Engineer: One arginine of the target, a Flavobacteriaceae lipoprotein, has three binder aspartates gathered around it. The target sequence is: MKTLGIVLVTFALVSCTGEVKEKLRKVKQNVSNVTTIADRAQEANADFEKLKDAKPLTNEQLKEWLPASLNGWERTSFGVGKTGYMNVASIEGGFTNEIVIKSDTGESETVRQKFSVSLVDGAGPSGSIMVAGLGMAAKMDMEEENENKHTMAITVNGIRAQQTFHKKRNETALQFVYGKRLGVIANGVKMNPEETWAMIEKLDLKKLTDTAE

The starting design, a 73-residue minibinder with two helices, is: QSLLEKIEEARKQTTDFTAYMRERNDFFRRNADDDDDDDDADDDDDDILRMARLFFLFLLSIVLQEYIKALAQ

Modelled complex:
Amino acid sequence: MKTLGIVLVTFALVSCTGEVKEKLRKVKQNVSNVTTIADRAQEANADFEKLKDAKPLTNEQLKEWLPASLNGWERTSFGVGKTGYMNVASIEGGFTNEIVIKSDTGESETVRQKFSVSLVDGAGPSGSIMVAGLGMAAKMDMEEENENKHTMAITVNGIRAQQTFHKKRNETALQFVYGKRLGVIANGVKMNPEETWAMIEKLDLKKLTDTAE
Amino acid sequence: QSLLEKIEEARKQTTDFTAYMRERNDFFRRNADDDDDDDDADDDDDDILRMARLFFLFLLSIVLQEYIKALAQ
């Protein structure tokens, strides 16, 4: 076990070392680059320290916050509870809508949209580090686009998020931290980014952070 | 050896983060009528692994900063 653990750690370091070593070499070549990476990590860590001792939201508080319908869409899936991997308070919900589209020939096609959200409370040792890490990812100011998808950091209504749009399947993924406390991962099937953010606004995340102490 | 122990903890936390992200992606797919698009699942997993690498770099940055501060004492 110890030998296997050492080999796995060594292998993981070798696998990631190329990227880390290259980034560290570039930082050593430019003093401002060193301070930028360190500043992003330190900013994320400061949020972690505030949350580490906070009292987590209860399952009842999370359940009371999650609506049974959102923007007229019916909630069709629901889950609340701690994740077994990180022991953090979490809630998730899925909301569906159907649109019937008719062609010029009169044929009908049903398009099923789904908005899904997964939320974790950053209170406690495990939740705080997850939320800090999600917050850092959104701060890295990255953008990547190819013919299949467009991933970017974006700010919408004061929320800094990582946004991915899957062009061929018309699907949006959002990852962000709300109120320096809530880790939010959302997905909009058959929804563009504008439609997905509109659903985020209806979730009333402020109500949930106001409930948290 | 304190540095090596902190790095091993960061790797474990990254493994836990990756497992959480995969569980959430499974939730997002659970009530789709079994679309079974393997290309979409692979694309989602690539996104998760990219996030896991960023998460690991974040943790390593914190560990190294603490280590450098300790050496400056």

Analyst: Every structure and binding outcome here is a computer prediction, with nothing measured.

Engineer: The first mutant has glutamate in place of Asp40, which pairs with that arginine, Arg169, and valine in place of Ile62, which rests on target Ala41 and Asn45. Does this damage the interface?

Analyst: No, binding likely holds, and the start remains the running best. Glutamate keeps the salt bridge, while valine only grazes Asn45, suggesting that packing there is dispensable.

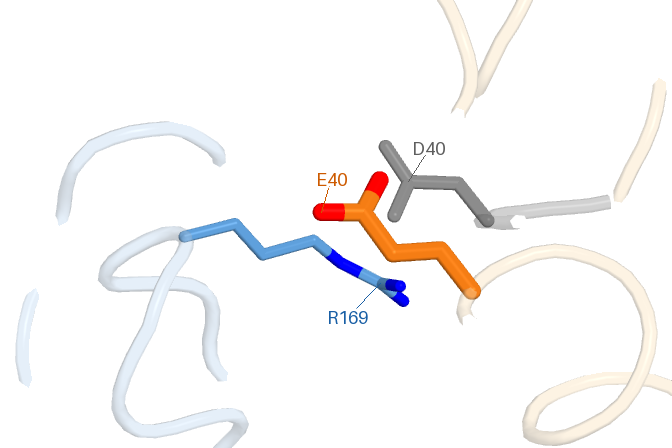
Glutamate (orange) in place of Asp40 (gray), with target Arg169 (blue). Each close-up shows one of several predicted models, with close polar atoms joined by dashes; only those that persist from model to model count as bonds in the text.

Engineer: Rate proline in place of Asn31 with glutamate in place of Gln65. The originals hydrogen-bond to target Ser77 and the target's Ala38 backbone, respectively.

Analyst: Neutral, most likely. Both bonds go, but binder Phe27 gains a backbone hydrogen bond to target Lys114, which may compensate.

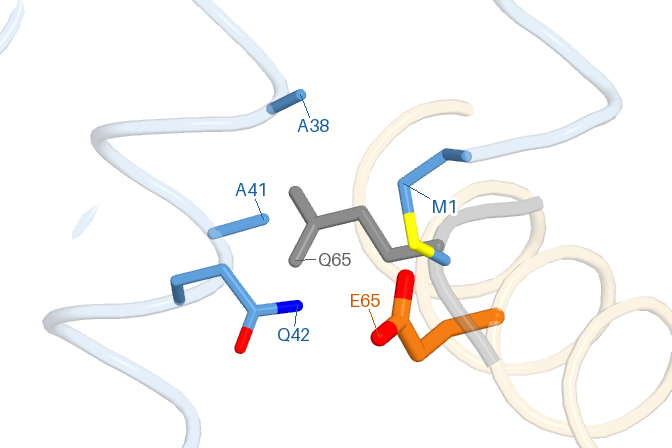
Glutamate in place of Gln65, with target Ala38, Ala41 and Gln42.

Engineer: Binder Leu54 brushes target Ala137, and binder Phe58 covers target Ala41, Ala132, Gly133 and Met136. Do phenylalanine in place of Leu54 and isoleucine in place of Phe58 make a better binder?

Analyst: No, a worse one is predicted. Phe54 reaches target Met136, Ala137 and Met140, but Ile58 loses Ala41, and binder Phe17 and Phe27 shed contacts. Redistributing bulk on the second helix may unsettle the first.

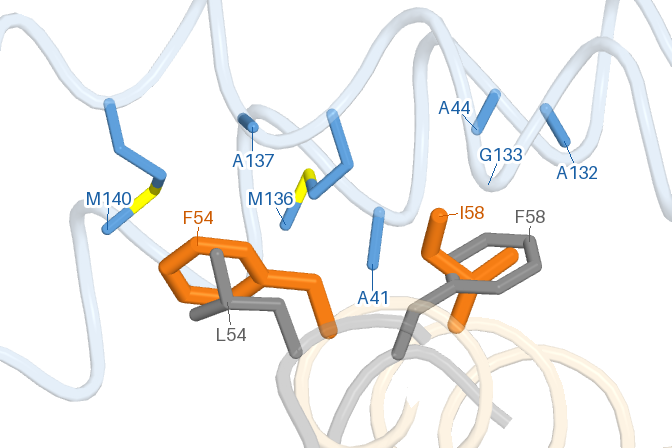
Phenylalanine in place of Leu54 and isoleucine in place of Phe58, with target Ala41, Met136 and Met140.

Engineer: Is affinity gained or lost with leucine in place of Phe27, which lies on target Ser77, Glu92 and Gly93, and proline in place of Phe56, which touches target Cys16?

Analyst: A large loss is predicted, with no reliable placement of the binder. Leucine may cover the target's strands poorly, or proline may break the binder's second helix.

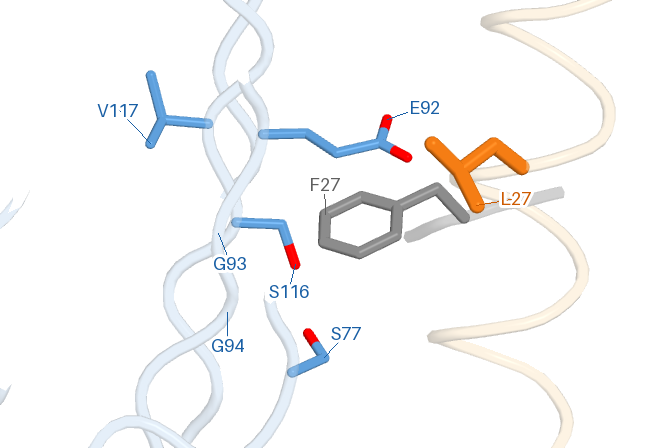
Leucine in place of Phe27, with target Ser77, Glu92 and Gly93.

Engineer: What is expected from tyrosine in place of Arg24 and lysine in place of Asn31? The arginine pairs with target Glu92 and touches Ser118; the asparagine bonds to target Ser77.

Analyst: Binding is likely far weaker than in the running best, again without a dependable pose. A rigid ring might fit badly, or lysine might be repelled by target Arg112 and Lys114, but there are no contacts to judge by.

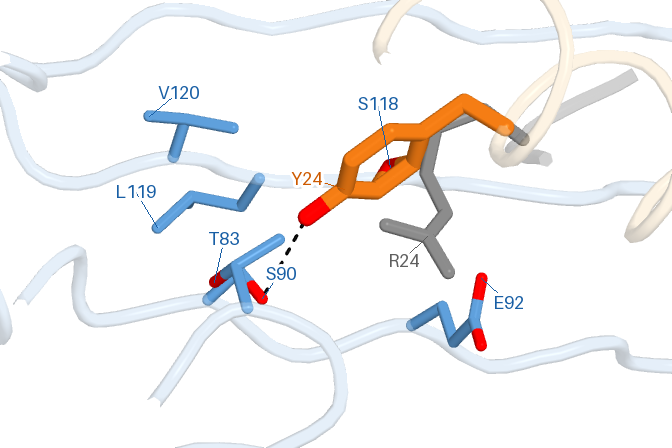
Tyrosine in place of Arg24, with target Glu92, Ser118 and Val120.

Engineer: Take histidine in place of Phe28, which sits on target Ser116, Ser118, Ile185 and Asn187, and arginine in place of Lys69, which skims target Gln42. Does the interface suffer?

Analyst: No, binding likely benefits, and this becomes the running best. The binder shifts, and His28 keeps ring packing while hydrogen-bonding to both serines and the Ile185 backbone. Arg69 makes no lasting contact, so a polar ring matching a partly polar patch is the likelier cause, though neither change is isolated.

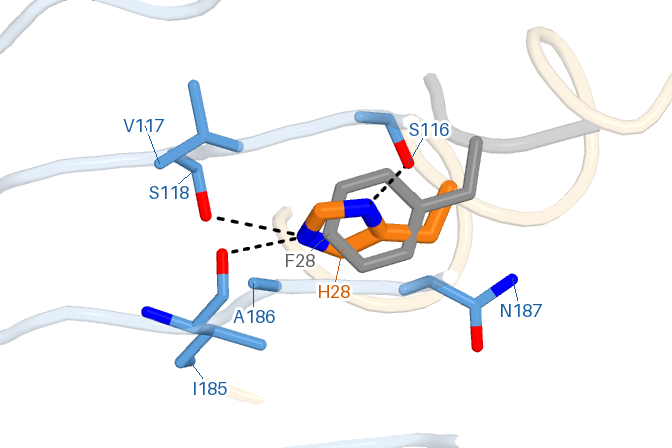
Histidine in place of Phe28, with target Ser116, Ser118 and Ile185.

Engineer: On that design, rate histidine in place of Phe58, now against target Ala41, Ala44, Ala132 and Met136, with tyrosine in place of Ile68, which has no regular partner.

Analyst: Most likely neutral. His58 retains Ala41 and Met136, and Tyr68 stays free. This patch apparently tolerates less hydrophobic cover.

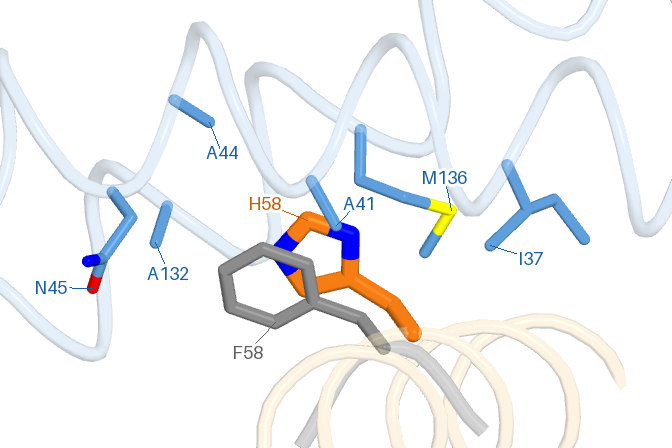
Histidine in place of Phe58, with target Ala41, Ala44 and Met136.

Engineer: Does binding improve with histidine in place of Phe27, now on target Glu92, Gly93 and Ser116, and phenylalanine in place of Gln65, which grazes target Ala41 and Gln42?

Analyst: No, it is predicted to be far worse. Phe65 settles on Gln42, but His27 loses its hold and the binder shifts. The flat surface around a strand glycine may need a broad, nonpolar ring.

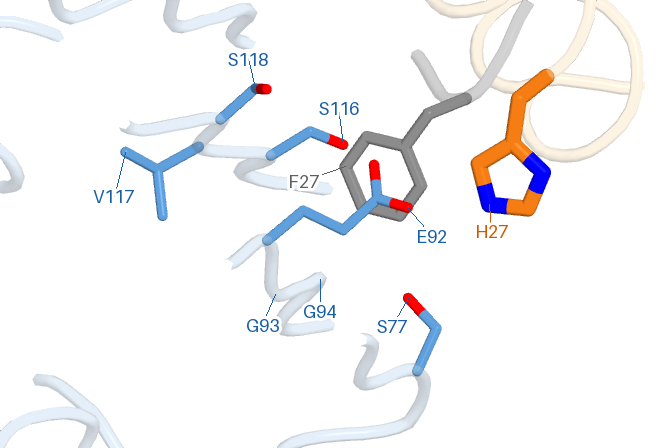
Histidine in place of Phe27, with target Glu92, Gly93 and Ser116.

Engineer: Next comes alanine in place of Phe58, on its alanine and methionine patch, with aspartate in place of Ser61, which brushes target Ala38 and Ala41. Does affinity rise or fall?

Analyst: Neither; predicted affinity is about unchanged. Ala58 still meets target Ala41 and Met136, Asp61 makes only glancing contact, and binder Ile62 picks up Ala41. The ring at 58 seems dispensable here.

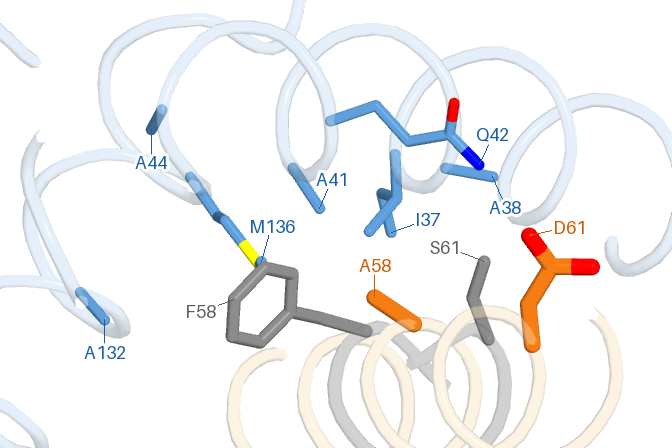
Alanine in place of Phe58 and aspartate in place of Ser61, with target Ala38, Ala41 and Met136.

Engineer: Give the expected outcome for tryptophan in place of Tyr20, which contacts target Val120, Met130 and Ile185, with valine in place of Ile62, which contacts target Asn45.

Analyst: Likely comparable to the running best, so neither is kept. Trp20 adds target Met86 and Leu134, and Val62 keeps Asn45. There seems to be room for the larger ring, without a clear reward.

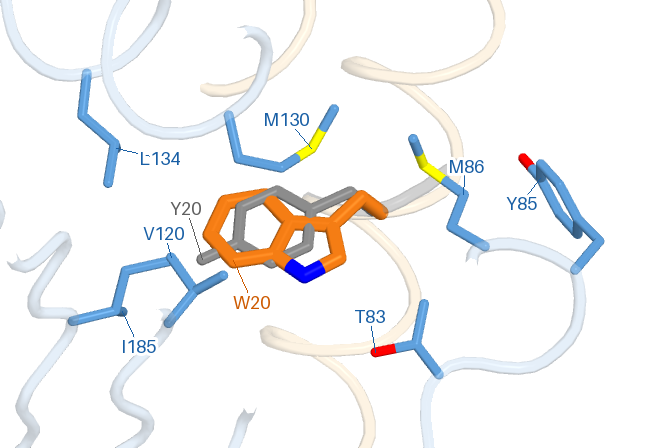
Tryptophan in place of Tyr20, with target Met86, Val120, Met130 and Leu134.

Engineer: Do glutamate in place of Leu4 and arginine in place of Ile68 harm the interface? Neither original touches the target consistently.

Analyst: No, binding likely benefits, and both join the running best. Neither new residue holds the target either. Binder Asp16 gains target Met86, while binder Arg29 loses its salt bridge to target Glu171. The contacts don't explain the gain; charged residues may simply suit exposed positions.

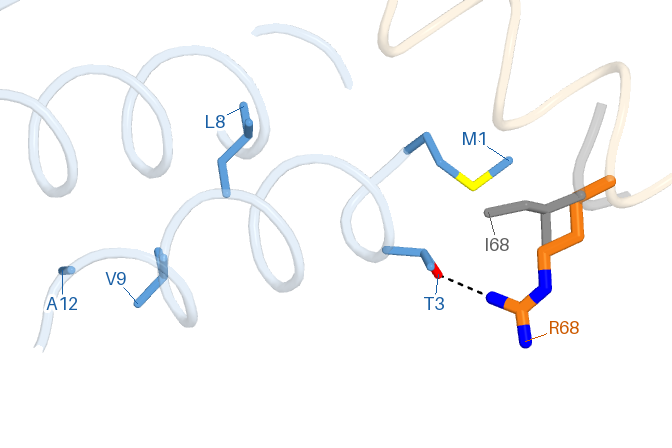
Arginine in place of Ile68, with target Leu8, Val9 and Ala12.

Engineer: Rate valine in place of Arg50, which pairs with target Glu144, plus isoleucine in place of Leu57, which leans on target Ile37.

Analyst: Neutral, in all likelihood. Both contacts disappear, which suggests that neither carries much of the interface.

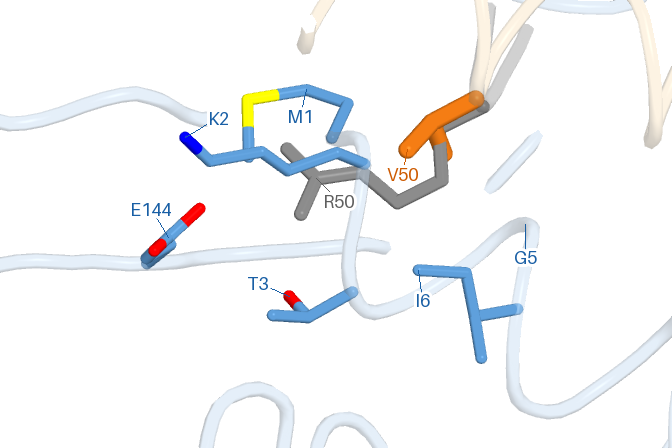
Valine in place of Arg50, with target Ile6 and Glu144.

Engineer: Is the binder better with isoleucine in place of both Phe27, still on target Glu92, Gly93 and Ser116, and Gln65, which just reaches target Gln42?

Analyst: No, the prediction is far worse. Ile65 rests against Gln42, but Ile27 finds no stable contact and the pose moves. Leucine, histidine and isoleucine at 27 all accompany large losses, pointing to a need for phenylalanine, although each comes with a second change.

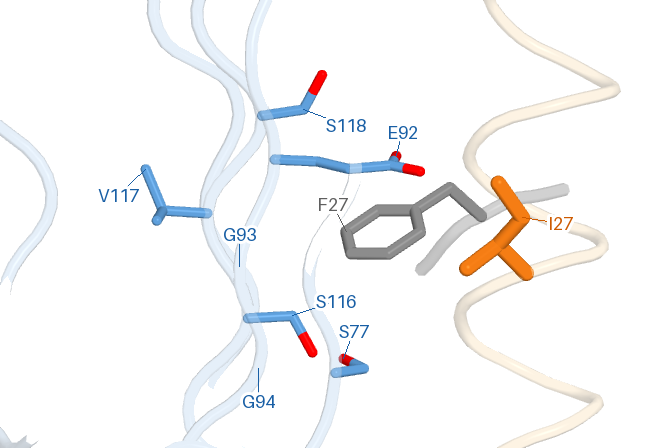
Isoleucine in place of Phe27, with target Glu92, Gly93 and Ser116.

Engineer: Binder Phe17 touches target Met130 and Gly133, and binder Phe55 touches target Ile129, Ala132, Gly133 and Met136. Does a mutant with tryptophan in place of Phe17 and tyrosine in place of Phe55 gain or lose affinity?

Analyst: It loses predicted affinity. The binder shifts, Trp17 keeps only Met130, and Tyr55 only Ile129 and Gly133. Close packing against this target helix may leave little room for extra bulk or a hydroxyl.

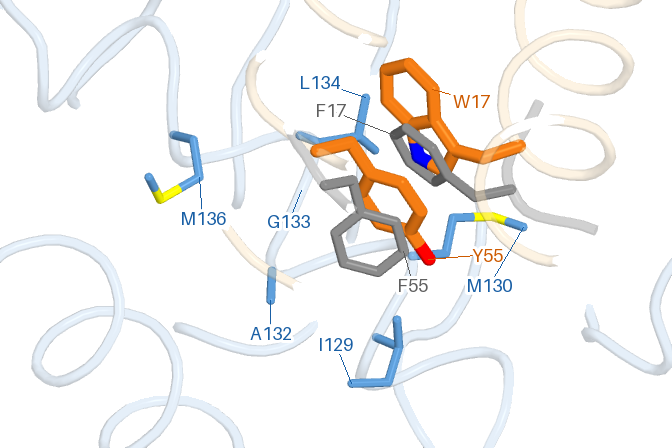
Tryptophan in place of Phe17 and tyrosine in place of Phe55, with target Ile129, Met130 and Gly133.

Engineer: What should follow from aspartate in place of Asn31 and phenylalanine in place of Ser61? The asparagine touches target Ser116 and makes a backbone hydrogen bond to target Lys114; the serine skims target Ala38 and Ala41.

Analyst: Binding is likely impaired. Phe61 lies against target Ala41, Gln42 and Asn45, but the pose shifts and Asp31 only grazes target Thr96. Either the new charge or the added bulk could displace the binder.

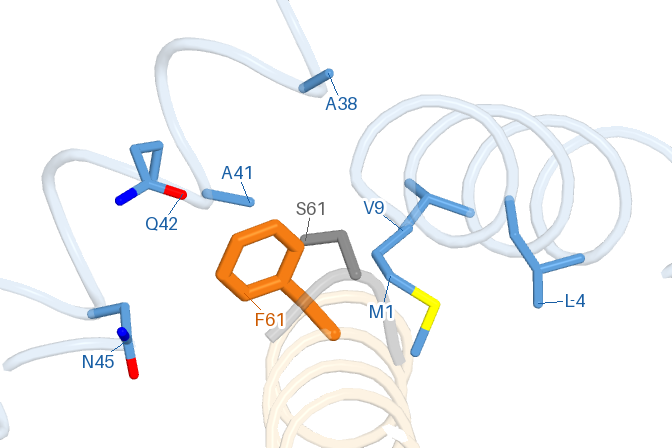
Phenylalanine in place of Ser61, with target Ala41, Gln42 and Asn45.

Engineer: Consider glutamine in place of both Arg24, which pairs with target Glu92 and touches Ile185, and Glu66, which sits near target Glu49. Is the interface damaged?

Analyst: No, binding likely improves, making this the running best. Gln24 trades the salt bridge for a hydrogen bond to target Ser118 and keeps Ile185, while binder Phe27 also gains Ser118. Gln66 has no steady partner but removes a like-charge pairing. Either change, or both, could be responsible.

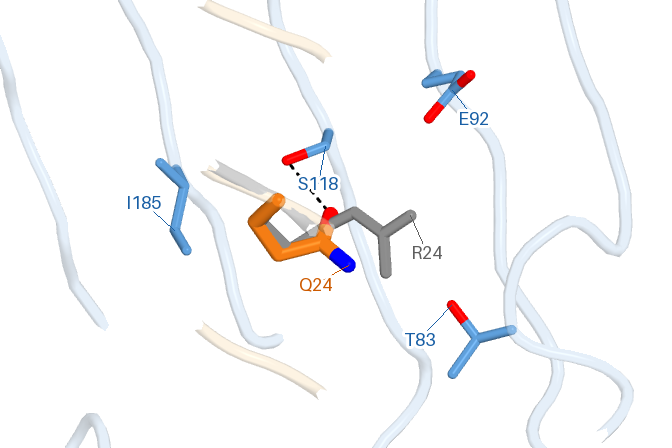
Glutamine in place of Arg24, with target Glu92, Ser118 and Ile185.

Engineer: Rate proline in place of Asn31, which now bonds to target Ser77 and Lys114 and touches Ser116, with isoleucine in place of Leu54, which rests on target Met136.

Analyst: Harmful, most likely. Ile54 keeps Met136, but Pro31 loses contact and the binder shifts. Proline is tolerated in the earlier mutant, so Asn31 may matter more now that it has more partners, or the branched isoleucine may contribute.

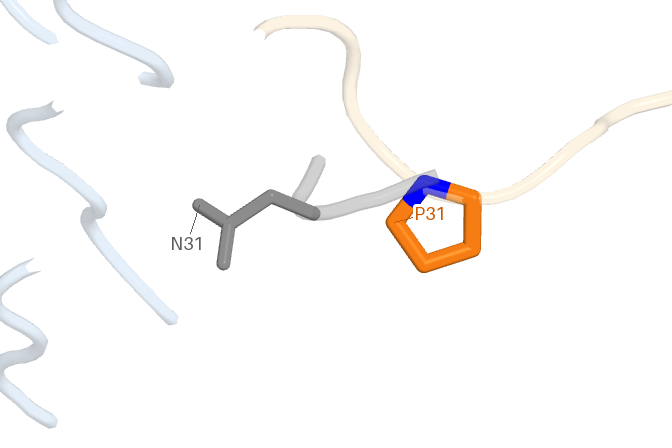
Proline in place of Asn31, with the old binder laid onto the new pose and no target residue close enough to draw.

Engineer: Which design comes out best overall?

Analyst: The one carrying Glu4, Gln24, His28, Gln66, Arg68 and Arg69, predicted to bind far better than the start, with a confidently modelled interface: QSLEEKIEEARKQTTDFTAYMREQNDFHRRNADDDDDDDDADDDDDDILRMARLFFLFLLSIVLQQYRRALAQ

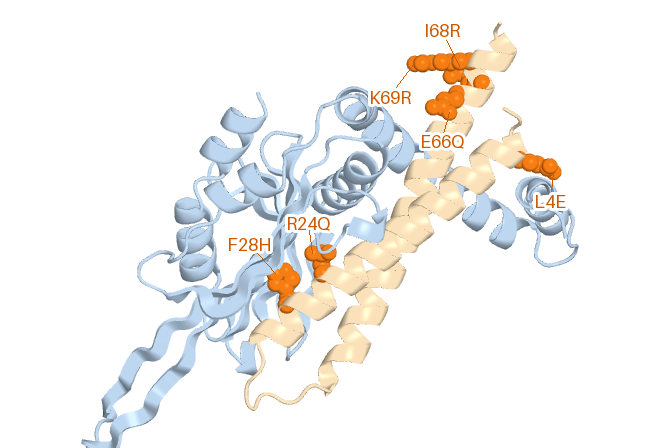
The final complex, with the target pale blue, the binder pale orange and side chains that differ from the start as orange spheres.

Engineer: What does this target want from a binder?

Analyst: The predictions favor a first helix fitted closely to the target's strands. Binder Phe27 supplies a flat, nonpolar ring over target Glu92 and Gly93. Beside it, binder His28, Gln24 and Asn31 supply hydrogen bonds to target Ser116, Ser118, Ser77 and nearby backbone. Against the target helix around Gly133, the predictions favor phenylalanines at binder 17 and 55, while nearby position 20 accepts tyrosine or tryptophan.

Binder positions 50, 57 and 62 look forgiving, and 58 accepts histidine or alanine. Charged residues at 4 and 68 and a neutral one at 66 accompany predicted gains. The predictions argue most strongly against replacing Phe27. They also suggest caution with proline inside the second helix, tyrosine at 24, replacing Asn31 or Leu54, and extra bulk at 17, 55 or 61, though paired changes leave each individual attribution an inference.